# Fitting a minibinder to an OmpR/PhoB-type domain

The starting design is a helical minibinder of 83 residues that lays its third helix against the target, an OmpR/PhoB-type domain-containing protein. Every structure and every effect on binding described here is computed, not measured.

Target sequence: MQRTAQVDGRQLDLTYLEFELLAHLVAHPGRVHSRDHLVSTVWGYGHVGDGRTVDVHIARLRRKLGAGHRDTIRTVRRVGYKYVPAAAH

Starting binder sequence: SEAEKALEELYKAIKEEFEKEGKEEKLKRLDKLMKTARERLRKGEEKIFILVFLQYFLKKVGVDIEDPEVKRLIDDFRKYLKQ

In silico complex, binder last:
Amino acid sequence: MQRTAQVDGRQLDLTYLEFELLAHLVAHPGRVHSRDHLVSTVWGYGHVGDGRTVDVHIARLRRKLGAGHRDTIRTVRRVGYKYVPAAAH
Amino acid sequence: SEAEKALEELYKAIKEEFEKEGKEEKLKRLDKLMKTARERLRKGEEKIFILVFLQYFLKKVGVDIEDPEVKRLIDDFRKYLKQ
């Protein structure tokens, strides 16, 4: 299933898991999510992968969001990731 | 704004359905979701992230976001990303 999101008038072509990962981060602005938490929440409780799956998807998200928006997805070193809204003023 | 009107139409449609089914707890969750969405929209947060937020929480409230009528209402909101 293809999920689409647009940024700056362009349509982003996010995979299902990329969308779910982004959605979970955006749902809780400022909250730091550990890699383990993101695996269980986004990939589900039966997921057999590890935190590298999260890292790969974050990299893909940042690339697709582009330079204007990738800074909203923040790495918290040795802990995980968070979403910080950019000021629109 | 037109984006705010589209958001309110989505809310009204889902609220009416939950009221008909007597789903009071889901109504409380929906009302909280909408309050947050309105606030983020008025603060000028980029609409793409508001759209992502809406789809995520509508699913958690129990809305089938793949339902054609729900998709149409979400698509109405999405139109304002191109303006």
């Amino acid at each position: 299933m293809q999920r689409t999101a647009q940024v700056d008038g362009r349509q982003l072509d996010l995979t299902y898991l990329e969308f779910e990962l982004l959605a979970h981060l955006v749902a809780h602005p400022g909250r730091v999510h550990s890699r383990d938490h993101l695996v269980s929440t986004v990939w589900g409780y039966g997921h057999v992968g590890d935190g590298r799956t999260v890292d790969v998807h974050i990299a893909r998200l940042r690339r697709k969001l582009g330079a204007g928006h990738r800074d909203t997805i923040r790495t918290v070193r040795r802990v995980g990731y968070k979403y910080v809204p950019a000021a629109a003023h | 704004s037109e984006a705010e009107k589209a958001l309110e139409e989505l809310y009204k449609a889902i609220k009416e359905e939950f009221e008909k089914e007597g789903k009071e707890e889901k109504l409380k969750r929906l009302d909280k979701l909408m309050k947050t969405a309105r606030e983020r929209l008025r603060k000028g947060e980029e609409k793409i992230f508001i759209l992502v937020f809406l789809q995520y929480f509508l699913k958690k409230v129990g809305v089938d976001i793949e339902d054609p009528e729900v998709k149409r209402l979400i698509d109405d909101f999405r139109k304002y990303l191109k303006q």

From that helix, Phe49 reaches into a pocket lined by the target's Val26, Leu65, His69, Thr72 and Tyr83. The binder's Val52, Phe53, Tyr56 and Phe57 cover a target helix from Phe19 to Ala27, and its Lys59 pairs with target Glu20. Nearby, the binder's Arg40, Glu45 and Glu46 supply hydrogen bonds.

Each round makes one or more swaps in the incumbent, the best design so far.

## The binding face and its margins

What happens with R40I, in the binder's second helix? Computed binding goes down sharply, and the starting design stays. Arg40 hydrogen-bonds to the backbone of target Val26 and rests against target Pro29, whereas the variant cannot be placed reliably. Isoleucine is shorter and has no side-chain donor, so an anchor is probably lost.

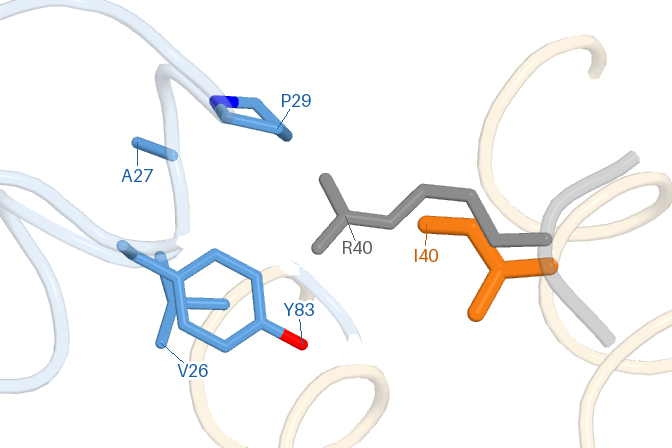
R40I is overlaid on the earlier design's pose near target Val26, Ala27, Pro29 and Tyr83, with the old side chain gray, the new one orange and target residues blue. Here and below, any dashes link polar atoms that lie close in one sampled model; a bond that most other predictions lack is treated as absent in the text.

How does V52L/L81W fare, changing the third helix and the binder's tail? It ranks worse and is dropped. Val52 sits among target Phe19, Leu22 and Ala23, and Leu81 touches target Gln6. With both enlarged, no dependable arrangement emerges. Crowding is plausible, but either swap could be responsible.

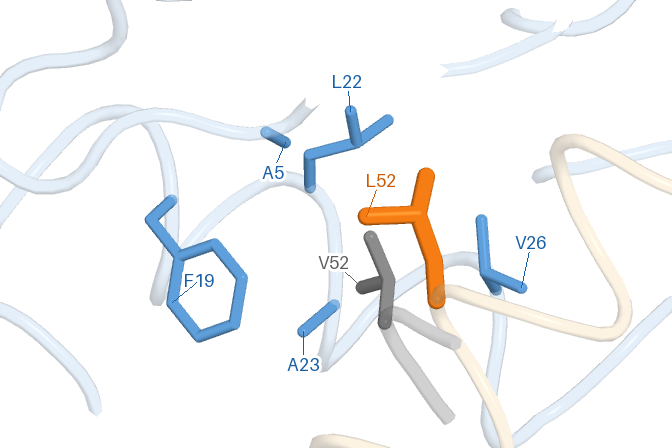
V52L is shown with target Ala5, Phe19, Leu22, Ala23 and Val26.

What does G44A do in the loop before the third helix? The variant is predicted to bind worse, so glycine stays. Gly44 only grazes target Ala88, yet with alanine the binder's placement becomes uncertain. Glycine allows backbone angles that other residues disfavor, and this turn may need that freedom.

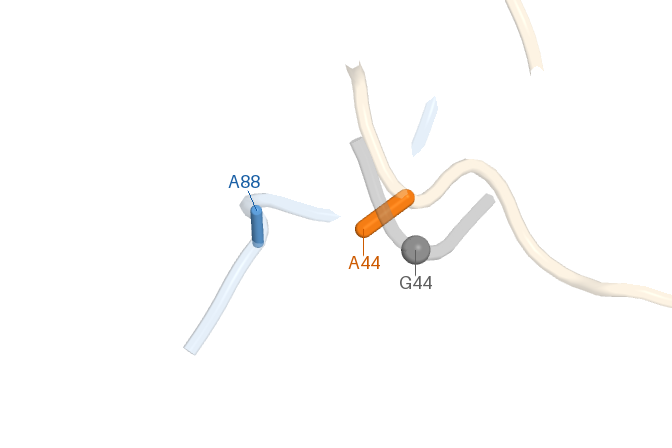
G44A is shown beside target Ala88.

What follows from K82A, near the binder's end? Computed binding is essentially unchanged, and the incumbent remains. Neither lysine nor alanine makes lasting contact with the target, which fits a position outside the interface.

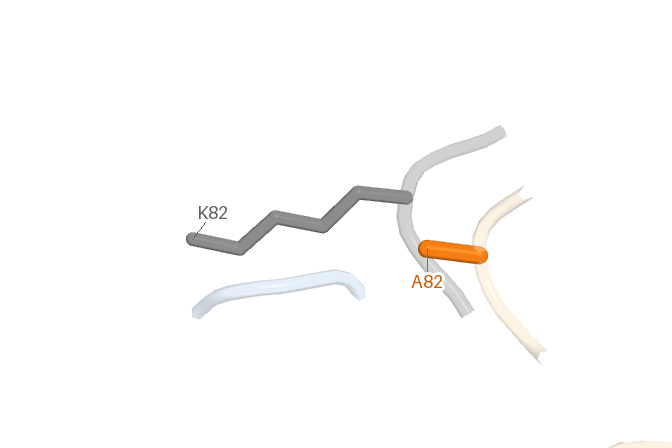
K82A is shown with the old binder overlaid on the new pose and no target residue close enough to draw.

## The loop and the third helix

How does the binder's loop respond to the charge reversal E46R? The design is predicted to bind better and becomes the incumbent. Glu46 hydrogen-bonds to target His69. Arg46 keeps that partner, adds a hydrogen bond to the backbone of target Gly68, and lies against target Ala86, with which it also bonds backbone to backbone. Binder Ile48 picks up target Leu12 as well. Arginine's length and donor groups appear to let it bridge two target loops.

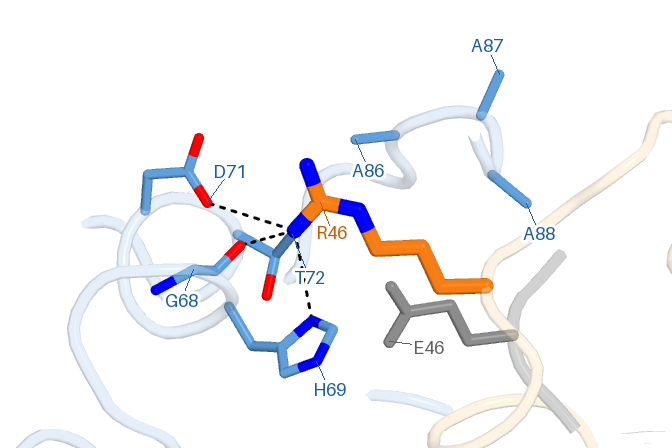
E46R is shown among target Gly68, His69, Asp71, Thr72 and Ala86 to Ala88.

What comes of F57K, farther along the third helix? Computed binding goes up, and the swap joins E46R in the incumbent. Phe57 leans on target Ala27, while Lys57 hardly reaches it. That reduced contact does not explain the gain, though a charged side chain may suit an exposed edge better than a hydrophobic ring.

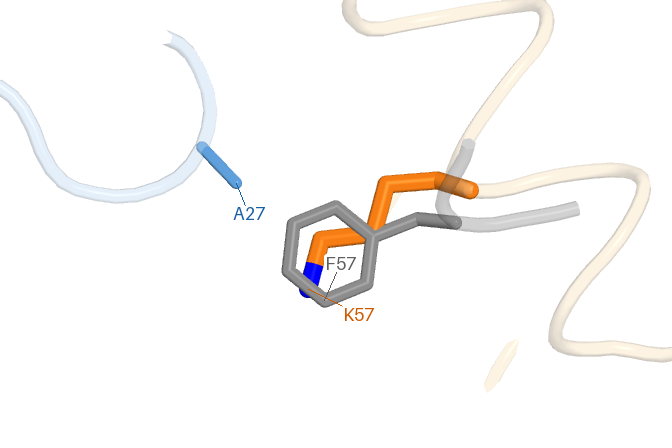
F57K is shown next to target Ala27.

Where does E45R, another charge reversal in the loop, leave the design? It ranks far worse and is discarded. Glu45 hydrogen-bonds to target Tyr83 and packs against both that ring and target Pro85. Arg45 retains only the Pro85 contact. The incumbent's salt bridge from Arg46 to target Asp71 also goes, as does its Val52 contact with target Val26. Glutamate can accept a hydrogen bond from a tyrosine hydroxyl, a role arginine's side chain presumably cannot fill.

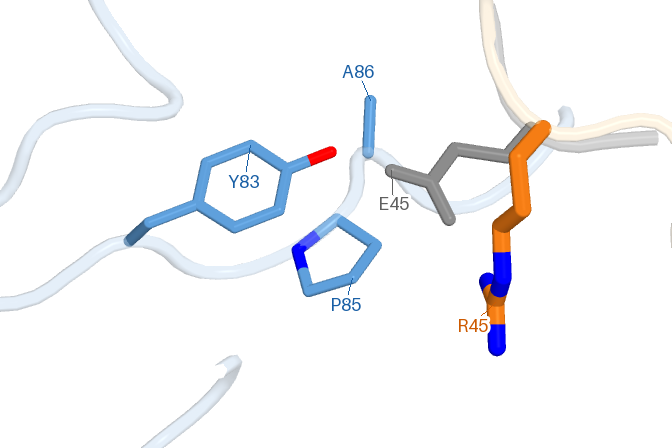
E45R is shown with target Tyr83, Pro85 and Ala86.

What is the effect of V52W, in the middle of the binding helix? The variant is predicted to bind much worse, so valine stays. Val52 nestles against target Phe19, Leu22, Ala23 and Val26, but with tryptophan the binder finds no convincing position. The bulky indole probably keeps the two helices from closing together.

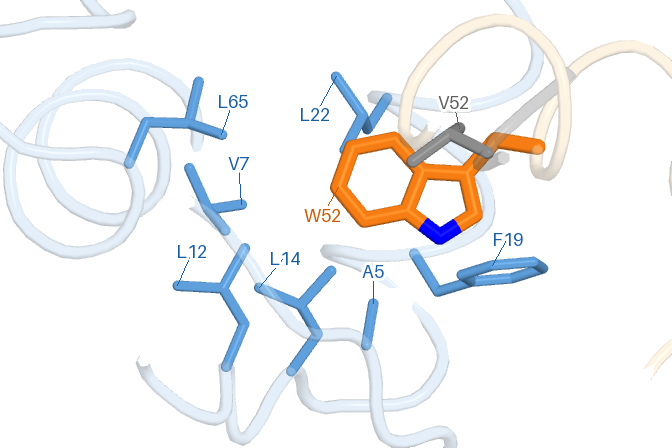
V52W is shown amid target residues including Val7, Leu12, Phe19, Leu22 and Leu65.

How does F53Y/I74Y, placing tyrosines in the third and fourth helices, compare? It ranks far better, and both swaps are carried forward. Tyr53 rests on target Ala27 just as Phe53 does, and position 74 has no consistent target contact before or after.

The new contacts lie elsewhere: binder Arg40 packs against target Val26, binder Lys47 forms a salt bridge with target Asp8, and binder Gln55 meets target Phe19. The tyrosines may subtly adjust how the helices sit, but their own contacts do not explain the gain, and neither can be credited alone.

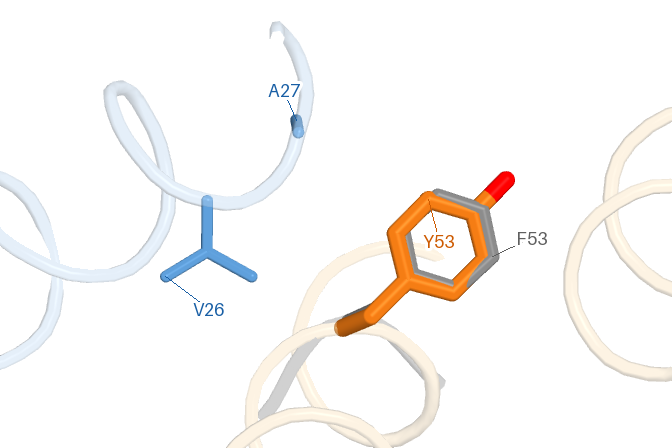
F53Y is shown beside target Val26 and Ala27.

## The polar rim

What does K47S do at the start of the third helix? Computed binding goes down, and the incumbent keeps its lysine. Lys47 pairs with target Asp8, which the short, neutral serine scarcely touches. Binder Gln55 also loses a hydrogen bond to the backbone of target Gln6, and binder Arg40 its packing against target Val26, although binder Val52 gains target Phe19. The missing charge pair is the simplest explanation.

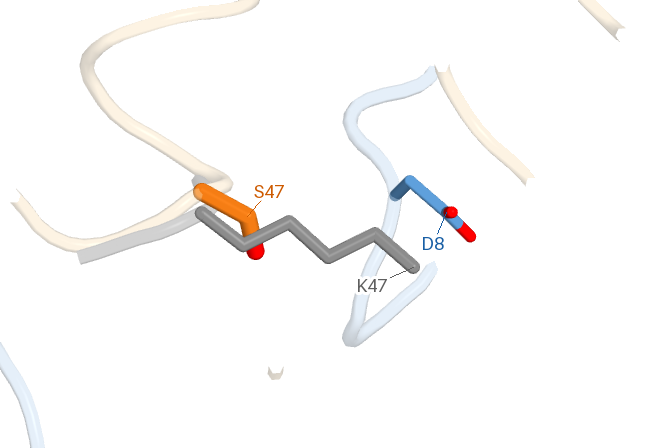
K47S is shown with target Asp8.

How does R40Y/Q55H, spanning the second and third helices, turn out? It is predicted to bind far worse and is set aside. Tyr40 preserves the hydrogen bond to the backbone of target Val26, but not arginine's packing against that residue and target Pro29. His55 still touches target Phe19 but lacks glutamine's bond to the backbone of target Gln6.

The binder's loop gains contacts with target His69, Ala86 and Ala87, while its Lys47 parts from target Asp8. Either swap may be at fault, and keeping the Val26 bond is evidently not enough to protect the pair.

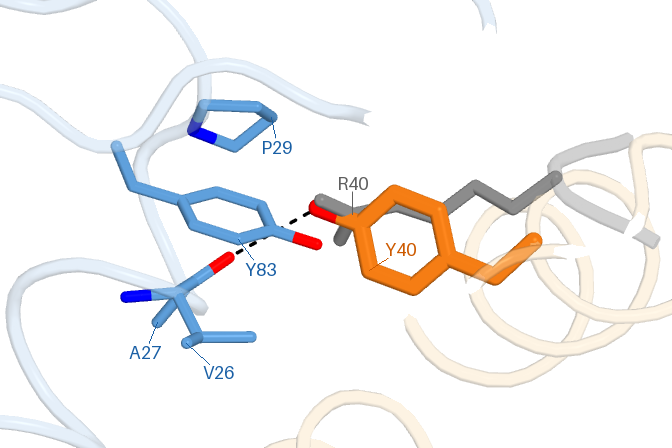
R40Y is shown near target Val26, Ala27, Pro29 and Tyr83.

What if R40E reverses the charge on the second helix? Computed binding falls steeply, so arginine remains. Arg40 holds target Val26 and Pro29, whereas the glutamate variant has no trustworthy placement. A backbone carbonyl needs a hydrogen-bond donor, and glutamate's side chain, like isoleucine's, offers none. That may explain why such different residues fare alike.

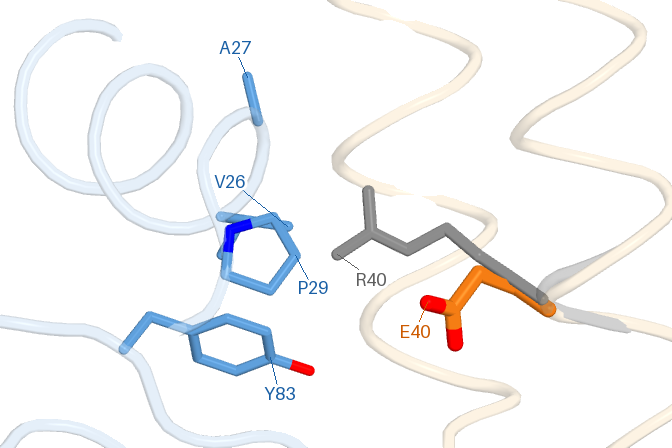
R40E is overlaid on the earlier design's pose beside target Val26, Ala27, Pro29 and Tyr83.

What does R46P/Q55H bring to the loop and third helix? The pair ranks much worse and is not kept. Arg46 hydrogen-bonds to target His69 and the backbones of target Gly68 and Ala87, while proline merely rests against His69. His55 again lacks the bond to target Gln6. The binder shifts, and its Lys47 loses target Asp8.

Proline has no donor and restricts the backbone, which could disrupt the loop. However, Q55H is never tested alone, so its share is unknown.

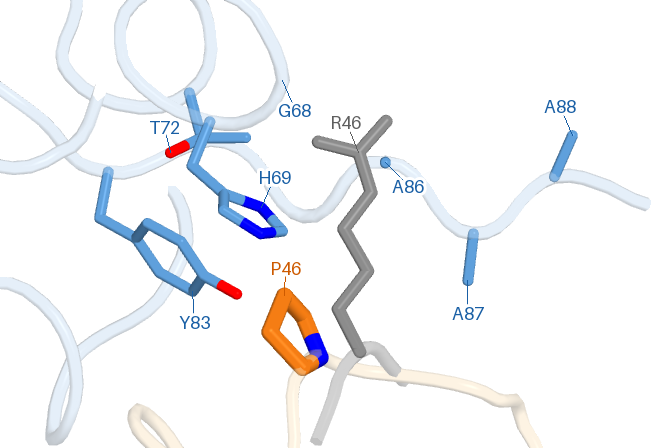
R46P is shown with target Gly68, His69, Thr72, Tyr83 and Ala86 to Ala88.

## The hydrophobic center and its neighbors

How does the center of the third helix take V52A? Computed binding drops a long way, and the incumbent stands. In this incumbent Val52 touches target Val7, Leu22, Ala23 and Val26. Alanine meets target Phe19, Leu22 and Ala23 in a shifted arrangement that breaks the links from binder Arg46 to target Gly68 and from binder Lys47 to target Asp8. Together with the tryptophan round, this suggests a site that needs filling but has little room to spare.

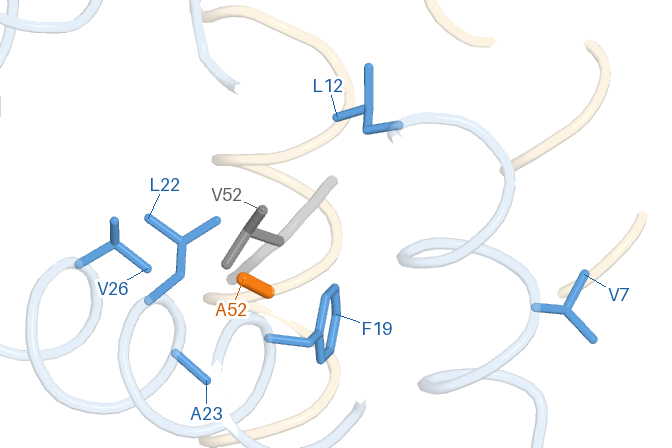
V52A is shown among target Val7, Leu12, Phe19, Leu22, Ala23 and Val26.

What results from R40K/E45F, in the second helix and the loop after it? The variant is predicted to bind far worse, and neither swap is retained. The incumbent's Arg40 and Glu45 hydrogen-bond to target Val26 and Tyr83 respectively, but the variant's position is too uncertain to assign contacts. Lysine keeps the charge without arginine's broad, flat donor group, and phenylalanine cannot replace glutamate's hydrogen bond. Either loss could matter.

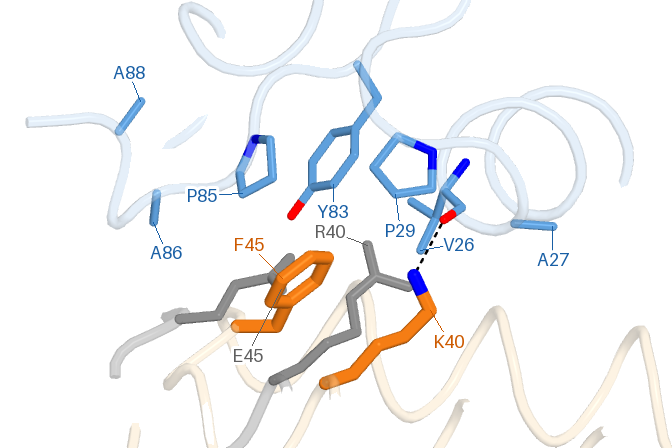
R40K/E45F is shown with target residues including Val26, Pro29, Tyr83 and Pro85.

Where does R46T/F49V, altering the loop and the pocket residue, rank? It ranks far worse, leaving the incumbent in place. Thr46 touches target His69 without arginine's hydrogen bonds. Val49 keeps target Val26 and Tyr83 but misses Leu65, His69 and Thr72, which Phe49 also reaches. The binder shifts, bringing its Ile48 against target Leu22 and Leu65. An underfilled pocket and a loosened loop may both contribute.

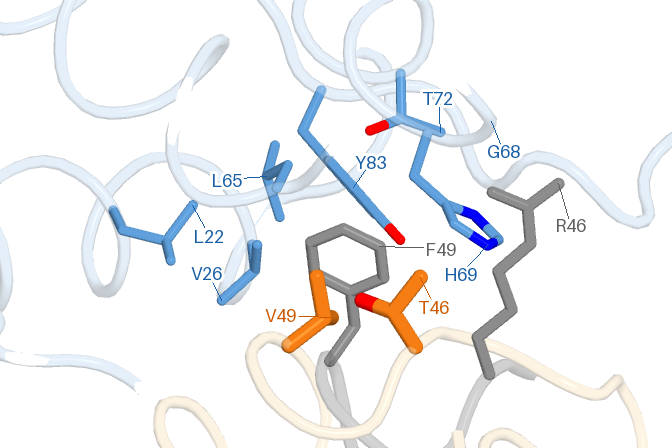
R46T/F49V is shown with target Leu22, Val26, Leu65, Gly68, His69, Thr72 and Tyr83.

What about F49M/L51H, both in the third helix? Computed binding goes down heavily, and the pair is dropped. Met49 reaches target Val26, Leu65 and Tyr83 but gives up phenylalanine's contacts with His69 and Thr72. Leu51 lies against target Asp8, whereas His51 has no stable target partner. The binder's polar links to target Asp8 and Gln6 also disappear. Flexible methionine may fill the pocket less well than a flat ring, though its effect cannot be separated from that of L51H.

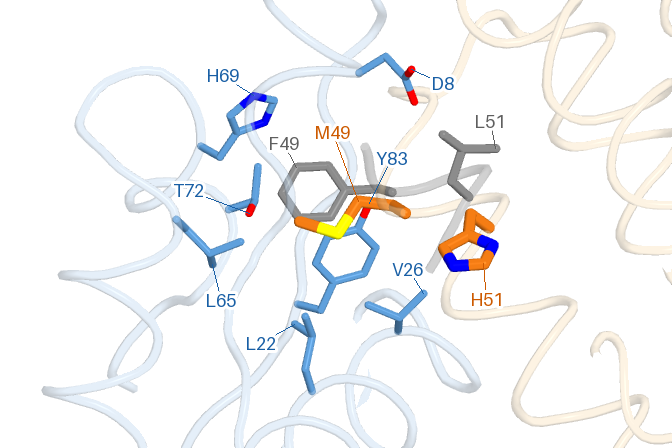
F49M/L51H is shown with target residues including Asp8, Val26, Leu65, His69, Thr72 and Tyr83.

What does R46N, putting an amide in the loop, do? The variant is predicted to bind worse, so arginine stays. Asn46 rests against target His69 but makes none of Arg46's hydrogen bonds to target Gly68, His69 and Ala87. Binder Ile48 also loses touch with target Leu12 and His69. Polarity alone seems insufficient here, and arginine's reach, its charge or both probably count.

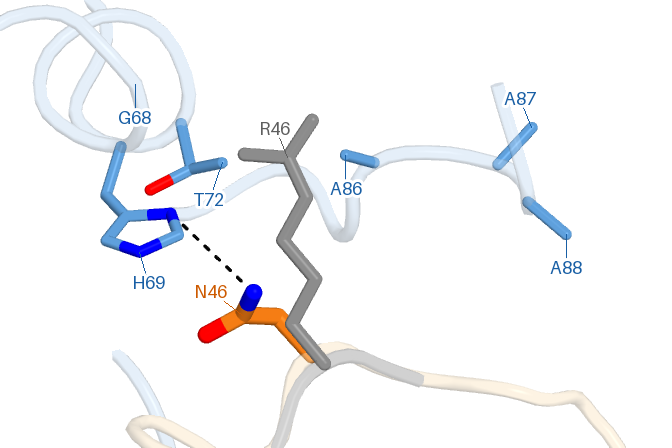
R46N is shown near target Gly68, His69, Thr72 and Ala86 to Ala88.

## The whole interface

The best design overall carries E46R/F53Y/F57K/I74Y. It is predicted to bind far better than the starting design, and its interface is modelled with confidence.

Final binder sequence: SEAEKALEELYKAIKEEFEKEGKEEKLKRLDKLMKTARERLRKGERKIFILVYLQYKLKKVGVDIEDPEVKRLYDDFRKYLKQ

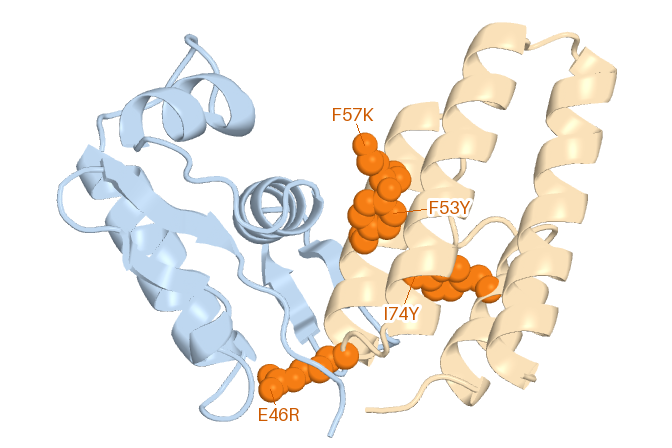
The final complex is shown with the target pale blue, the binder pale orange and side chains that differ from the start as orange spheres.

The predictions favor a closely fitted hydrophobic center. Binder position 52 suits a medium-sized side chain, with valine against target Leu22, Ala23 and Val26 ranking far above alanine or tryptophan. At binder position 49, phenylalanine engages the pocket around target Leu65 and Tyr83 most fully, although its replacements are tested only in pairs.

Around that center, they favor specific polar partners on the binder: Arg40 for the backbone of target Val26, Glu45 for target Tyr83, Arg46 for the target loops around His69 and Ala87, and Lys47 for target Asp8. They also prefer glycine at binder position 44, lysine over phenylalanine at 57, and the tyrosines at 53 and 74 taken together.

The changes to avoid, by these predictions, are overfilling or hollowing the center, removing the donor at binder position 40, reversing the charge at 45, and shortening the basic side chains at 46 and 47.